The target is a helicase superfamily 3 single-stranded DNA/RNA virus domain-containing protein.

Target sequence: MVKLLIGKKGSGKTKTMLALANEMVEDSKGSVIFINKNQRLMCDLKHKIRVVCMEDFKHITNSDEYIGFIYGIISSDHDIETVFIDSILKHADIHEDNIPEFLDRLKKISNRYDIEFVVSLSVEKERLKTIDLSQFEILN

Starting nanobody, numbered sequentially along the chain: EVQLVESGGGLVQAGGSLRLFCAASGFTVSGYLMAWLRQAPGKRREWVALIIISGETLYADSVKDRFTISRDNAKNTVSLQMNSLKPEDTAIYFCARGFTRFALLWGQGTQVTVSS

Here is the predicted structure of the unmutated complex.
């Protein structure tokens, strides 16, 4: 399953993403991963959560490499339950025009490996009318 | 021992309302993310609504504007007000600590049946 938290910049999505991760991790049998662009959020996450900062992996520049990176994480930890990806449109070459295709690739991974994805997107309301996200579960 | 017990299910006509209750013992509901999920016959368990510690609520698109999750800290309960019920809402409803199918603490569930 791929769950989406959608809203414009400054709408509180990161605060909600942090709360969801922190408040569920104690009741998870497996691993919880939180992927962010930078390390500014490490102090805001419980130590049981594995934090991945994409700035530490500057060679990942496109969506295919990003998906390969996700597979690498999965291969190293067979107990992953939930992967949070905060602000996905700031990562690699992922943007509004290719986000439906990228999310569909996450959905295939989710089904194959039995992993939940929770992804936040900063999208302006006008732009949201032209992006088809109807195949994903919207949280807000 | 830590437990969740759901109640309030039953048979209701389409367009009607029900309120479900989840009683928690062994912990305080205000300290945790609490959720309702449901499972219809032959389908996967699906998320319905959640309330985080701060009191912020989130809803699945299928129930938005019809269902309301709330928390009563004095009674240590979580409830789900279900309005404008449809036959598609027929399912076993589960209270959980956590919001995915991987949550470790579930109630036994309460049956909701919506007749057309």
């Amino acid at each position: 399953m791929v769950k989406l938290l959608i809203g414009k910049k400054g709408s509180g999505k990161t605060k909600t993403m942090l709360a969801l991760a922190n408040e569920m991790v104690e009741d998870s049998k497996g691993s919880v991963i939180f992927i962010n662009k930078n390390q500014r959020l490490m102090c805001d996450l419980k130590h049981k959560i594995r934090v991945v900062c994409m700035e530490d992996f500057k060679h990942i520049t496109n969506s295919d490499e990003y998906i390969g990176f996700i597979y690498g994480i999965i291969s190293s930890d067979h107990d992953i339950e939930t992967v949070f990806i905060d602000s996905i449109l700031k990562h690699a070459d992922i943007h509004e025009d290719n986000i439906p295709e990228f999310l569909d690739r996450l959905k295939k991974i989710s089904n194959r490996y039995d992993i939940e994805f929770v992804v936040s997107l900063s999208v302006e309301k006008e732009r949201l009318k032209t992006i088809d996200l109807s195949q994903f579960e919207i949280l807000n | 021992e830590v437990q969740l017990v759901e109640s309030g299910g039953g048979l209701v006509q389409a367009g009607g309302s029900l309120r479900l209750f989840c009683a928690a013992s062994g912990f305080t509901v205000s300290g945790y993310l609490m959720a309702w999920l449901r499972q219809a016959p032959g389908k996967r368990r699906e998320w319905v609504a959640l309330i985080i510690i701060s009191g912020e609520t989130l809803y699945a698109d299928s129930v938005k504007d019809r269902f309301t999750i709330s928390r009563d800290n004095a009674k240590n309960t979580v409830s789900l007000q279900m309005n404008s019920l449809k036959p598609e809402d027929t399912a076993i409803y589960f209270c959980a600590r956590g919001f995915t199918r991987f949550a470790l603490l579930w109630g036994q569930g309460t049956q909701v049946t919506v007749s057309s």

All structures and binding outcomes described here are computational estimates, and none has been measured.

The first mutant, Y59R+R97G, is expected to reduce affinity sharply relative to the starting design, and it yields no reliable model of the complex. Y59 in CDR2 only grazes the target's I138 and L139, whereas R97 in CDR3 forms a salt bridge with the target's D27. Glycine cannot keep that bridge and may also loosen the loop, although either substitution could be responsible.

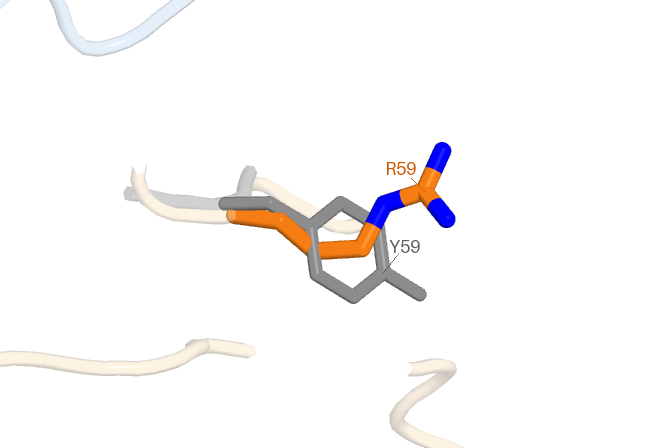
Y59R is laid onto the earlier pose, with the old side chain gray and the new one orange; target residues, blue in close-ups, are too distant to appear. Here and below, any dashes link polar atoms that lie close in one sampled model; the discussion ignores those that don't recur across predictions.

L33P+L104V is also expected to hurt badly and leaves the binding mode unresolved. In the starting design, L33 in CDR1 rests against the target's L20 and E23, and L104 in CDR3 against its D27 and K29. Both replacements shorten the side chain, and proline may also distort the backbone.

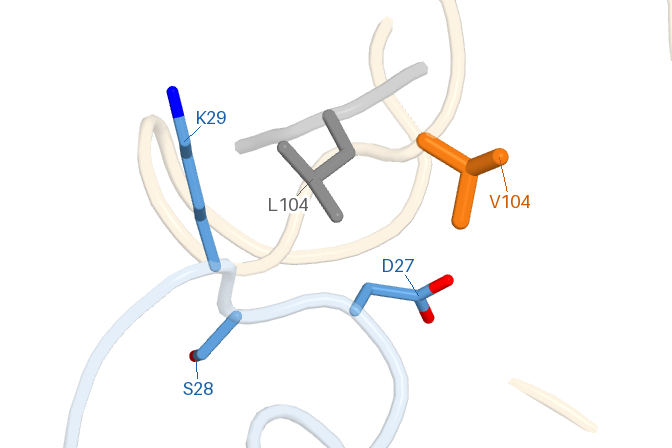
L104V is laid onto the earlier pose beside target D27, S28 and K29.

A large loss of affinity is expected from I53V+L58S+R101K, which cannot be placed with confidence. In CDR2, I53 contacts target E23 and L58 covers target L20 and L139, while R101 in CDR3 pairs with target D114 and E116. Valine and lysine are conservative replacements, so the small, polar serine facing two leucines is the likeliest suspect.

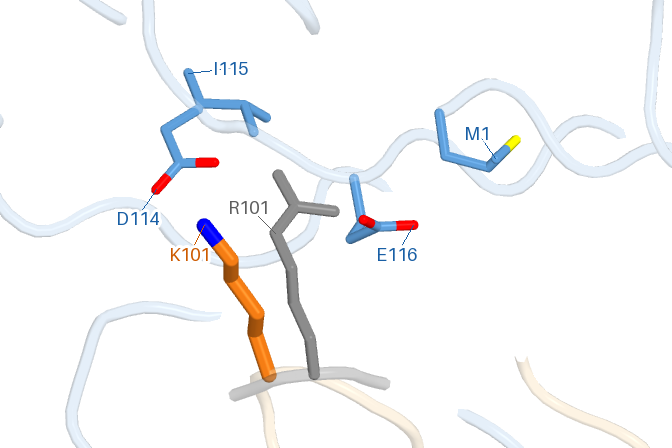
R101K is laid onto the earlier pose near target M1, D114, I115 and E116.

L58D+R97K is likewise expected to reduce affinity greatly, with no dependable pose. Aspartate would bring a charge to the target's hydrophobic L20 and L139. Lysine keeps the charge that pairs with target D27 but lacks arginine's reach and hydrogen-bonding geometry.

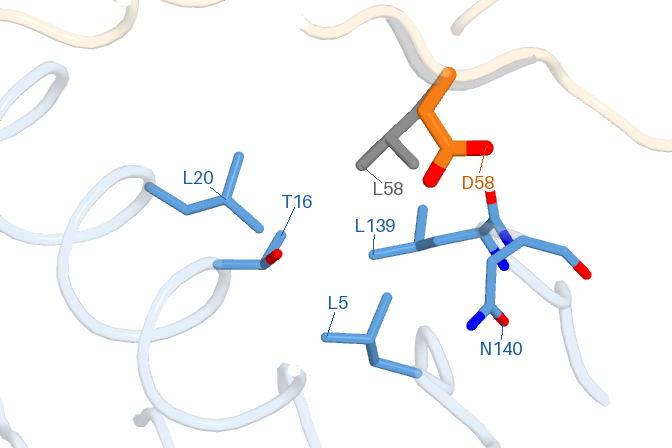
L58D is laid onto the earlier pose among target L5, T16, L20, L139 and N140.

The CDR3 mutant T100K+A103N is expected to hurt severely, and its placement is uncertain. T100 sits against target E116, and A103 has only glancing contact with target D27. Lysine might seem a natural partner for glutamate, but both new side chains are larger and may crowd the loop. The starting design remains the best design so far.

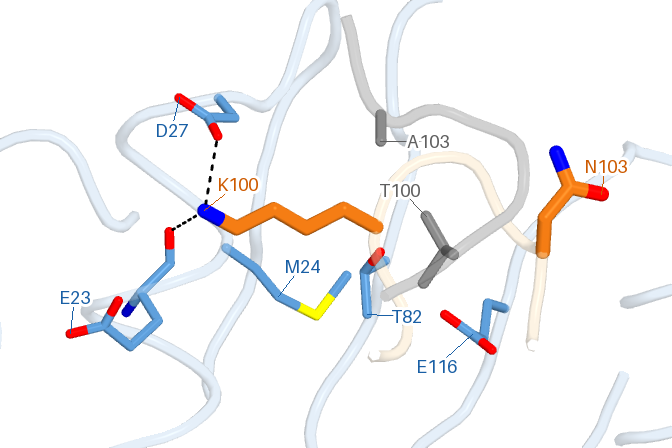
T100K and A103N are shown with target E23, M24, D27, T82 and E116.

I52M+F102H is expected to enhance affinity and becomes the best design so far. In CDR2, I52 touches only target E23, whereas the longer, flexible methionine also reaches target L20. In CDR3, H102 preserves the phenylalanine's packing against target E81, D114 and E116 and adds a hydrogen bond to the D114 backbone. A polar ring plausibly suits this acidic patch. Together these gains appear to outweigh the loss of binder W47's packing with E137, L104's with D27, and E56's hydrogen bond to T16.

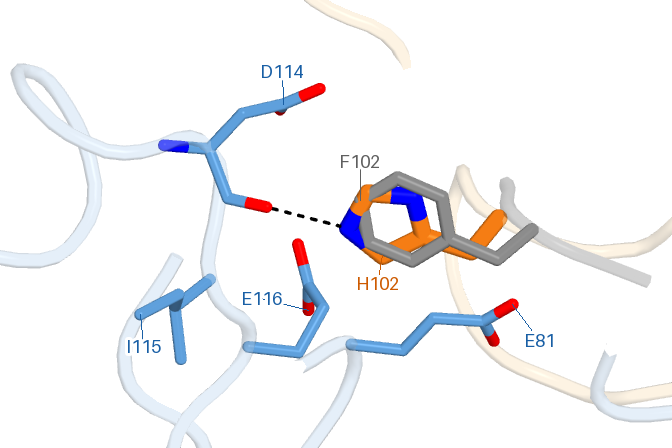
F102H is shown with target E81, D114, I115 and E116.

Added to this design, I53H+F99W is expected to reduce affinity and is set aside. H53 keeps the backbone hydrogen bond to target E23 but loses the isoleucine's packing. F99 in CDR3 lies among the target's K3, L20, M24 and V118, and tryptophan exchanges L20 for L139, perhaps because its larger ring sits differently. New contacts from framework W47 to target K3 and from K64 to the backbone of target N140 apparently do not compensate.

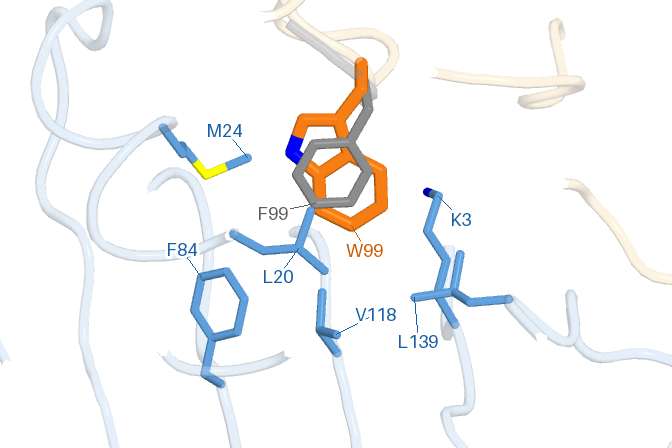
F99W is shown among target K3, L20, M24, F84, V118 and L139.

Y32H+E56Q is expected to help, and both substitutions are carried forward. Y32 in CDR1 scarcely reaches target D27, but histidine forms a hydrogen bond with it. In CDR2, Q56 restores the hydrogen bond to target T16 that glutamate lost earlier, using an amide that can both donate and accept. Either bond could contribute to the gain.

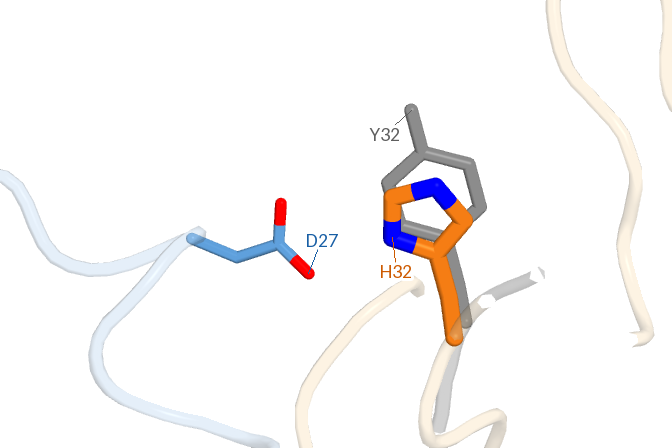
Y32H is shown with target D27.

With Y59L+H102N, affinity is expected to fall, so neither is kept. Leucine is as marginal as tyrosine beside the target's I138, L139 and N140. Asparagine retains contact with target E81 but loses the histidine's packing on D114 and E116 and its hydrogen bond to D114. Although binder L104 regains target D27, the result suggests that position 102 needs a ring's bulk as well as polarity.

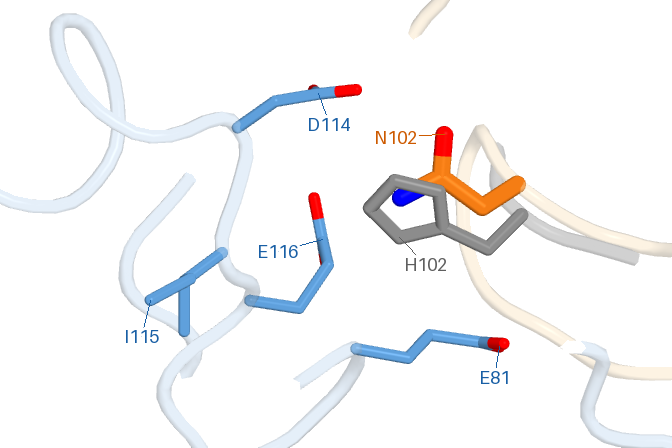
H102N is shown with target E81, D114, I115 and E116.

I53E+L58K+F99R is expected to hurt greatly and gives no trustworthy complex. Each substitution puts a charge in place of a hydrophobic side chain. Glutamate would face the like-charged target E23, lysine would meet target L139, and arginine would replace the ring between target K3, L20, M24 and V118. Any of these could disrupt the interface.

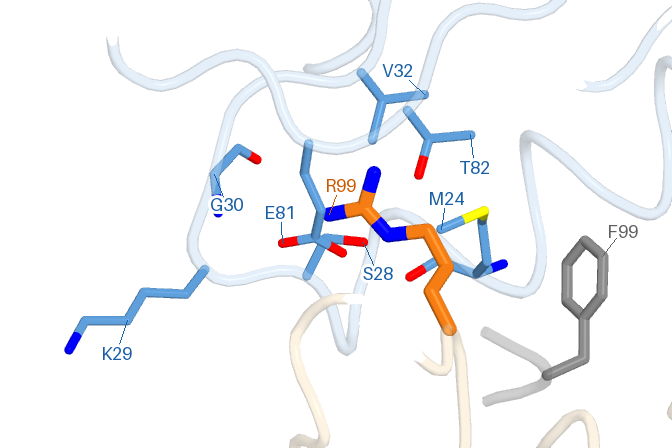
F99R is laid onto the earlier pose near target M24, S28, K29, G30, V32, E81 and T82.

A steep drop in affinity is also expected for F99E+H102N, whose pose is unresolved. Glutamate might pair with target K3, but it would bring a carboxylate to L20, M24 and V118. Because the earlier mutant containing H102N keeps a defined pose, losing the phenylalanine probably accounts for the further damage.

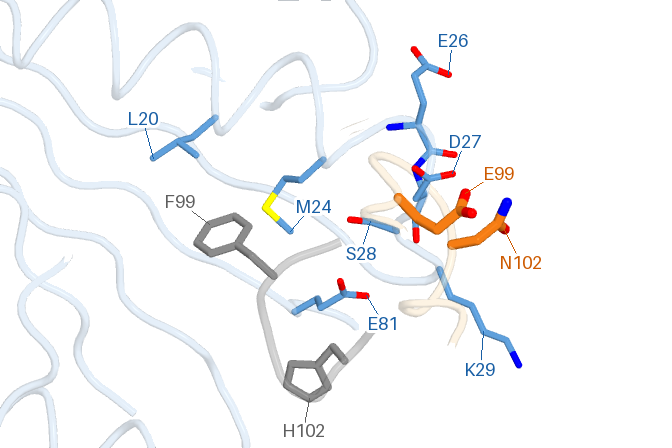
F99E and H102N are laid onto the earlier pose with target L20, M24, E26, D27, S28, K29 and E81.

T28P+G31D+R101T is expected to enhance affinity and becomes the best design so far. CDR1 positions 28 and 31 make no stable target contact before or after, so any effect of theirs is probably indirect. T101 gives up the arginine's salt bridges with target D114 and E116, instead hydrogen-bonding to target K3 and E116, the latter also through a backbone bond. The short side chain may let CDR3 settle closer to these target strands.

Contacts also shift elsewhere in this mutant. Framework R44 gains a hydrogen bond to the backbone of target S134, while W47 packs against target K3 and exchanges its backbone hydrogen bond with E137 for a side-chain one. Binder H32 loses its bond to D27, and L33 its contact with E23.

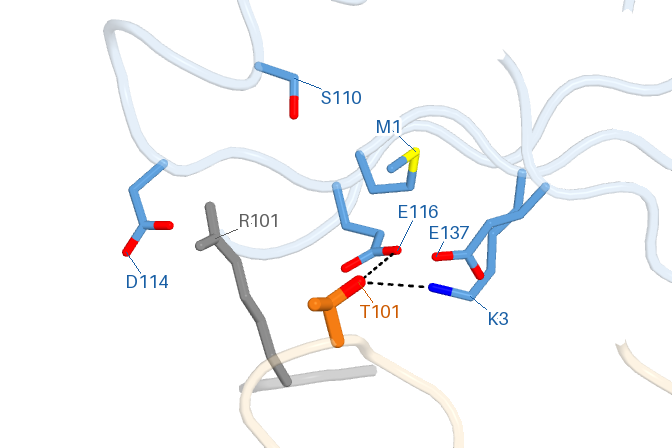
R101T is shown with target M1, K3, S110, D114, E116 and E137.

L33I+F99V is expected to hurt and is not retained. Where L33 only brushes target L20, isoleucine packs against target E23. F99, however, now spans target K3, L20, M24, V118 and L139, with a backbone hydrogen bond to K3, and valine keeps only the packing with K3 and M24. Binder H102 also loses its packing with target D114. Valine seems too small for this hydrophobic site.

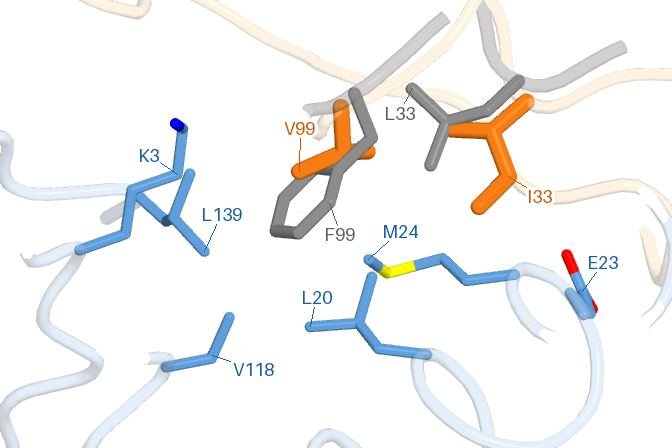
F99V and L33I are shown with target K3, L20, E23, M24, V118 and L139.

Lower affinity is expected from S54V+F99W as well. In CDR2, valine keeps the backbone hydrogen bond to target E23 but lacks the serine hydroxyl that also binds it. Tryptophan again loses target L20, along with the backbone bond to K3. The pose shifts: binder H32, L33 and K64 regain contacts, while R44 and W47 lose their bonds to target S134 and E137, and L58 leaves target L5. Extra bulk at position 99 may displace the binder, and the mutant is dropped.

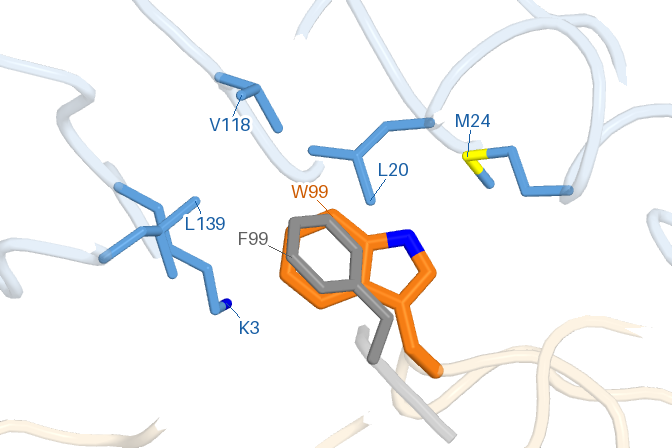
F99W is shown with target K3, L20, M24, V118 and L139.

M52R+Q56E+F99S is expected to reduce affinity drastically, and no convincing pose emerges. Arginine replaces a methionine lying along target A19, L20 and E23, glutamate reverses the earlier substitution beside target T16, and serine would leave the phenylalanine's site largely empty. Since earlier designs accommodate E56, the lost hydrophobic packing is the more plausible cause.

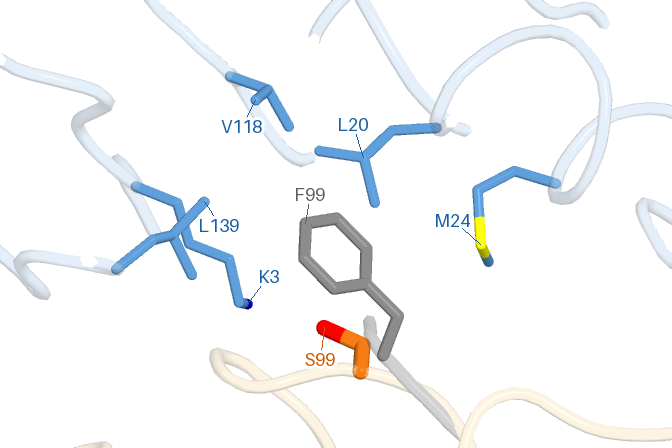
F99S is laid onto the earlier pose among target K3, L20, M24, V118 and L139.

For S54K+Q56Y, the expected loss of affinity is again large, and the complex is poorly defined. S54 and Q56 hydrogen-bond to E23 and T16 on a target helix. Lysine could in principle pair with E23, but the larger replacements may not fit these close polar contacts.

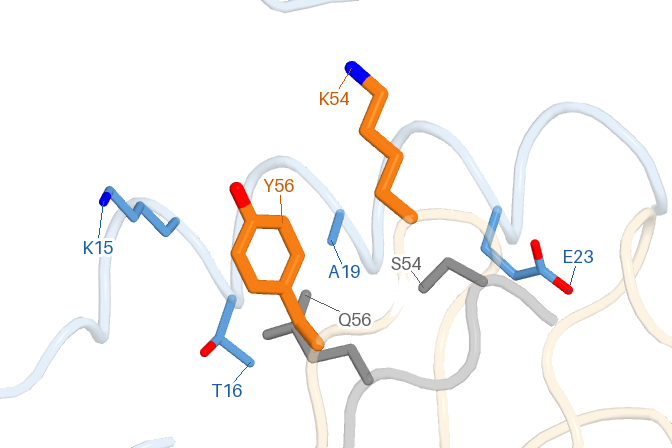
Q56Y and S54K are shown with target K15, T16, A19 and E23.

L58I+T100D is expected to hurt markedly and cannot be positioned reliably. L58 now lies against target L5, L139 and N140, and isoleucine keeps its hydrophobicity while changing its branching. Aspartate would place a negative charge against target E116, where threonine packs. Repulsion is a plausible explanation, though a poor isoleucine fit cannot be excluded.

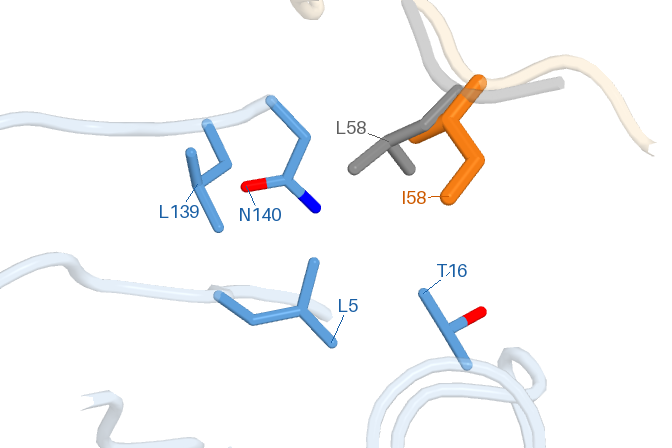
L58I is laid onto the earlier pose beside target L5, T16, L139 and N140.

The best design overall carries T28P+G31D+Y32H+I52M+E56Q+R101T+F102H. It has a confidently modelled interface and is expected to bind far more strongly than the starting nanobody.

Final sequence: EVQLVESGGGLVQAGGSLRLFCAASGFPVSDHLMAWLRQAPGKRREWVALIMISGQTLYADSVKDRFTISRDNAKNTVSLQMNSLKPEDTAIYFCARGFTTHALLWGQGTQVTVSS

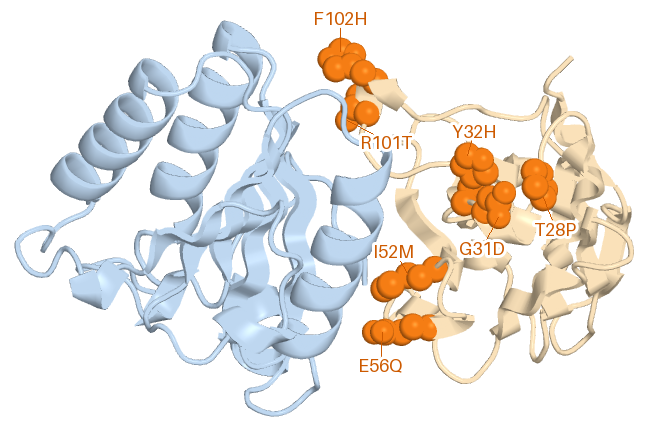
The final complex is shown with the target pale blue, the binder pale orange and the substituted side chains as orange spheres.

The predictions favor a binder that covers this target's hydrophobic surface with closely fitting side chains. F99 lies at the center, against target K3, L20, M24, V118 and L139, and every mutant with a larger, smaller or charged residue there is expected to hurt. Binder M52, L58 and W47 extend the coverage, with the first favoring a flexible hydrophobic chain along the target helix. Because substitutions always come in groups, these individual preferences remain inferences.

Around this core, the predictions favor mostly neutral hydrogen-bonding groups. Binder S54 and Q56, supported by I53, engage target E23 and T16. The compact T100 and T101 suit target E116, and the polar ring of H102 suits D114. Framework R44 and D61 add a periphery, bonding to the backbone of target S134 and Q135 and pairing with target K125, respectively. The changes to avoid are charged or small polar residues at 58 and 99, bulky ones at 54 and 56, and charge of either sign at 100. An acidic patch on this target does not necessarily call for a basic partner, and fit appears to matter more than opposite charge alone.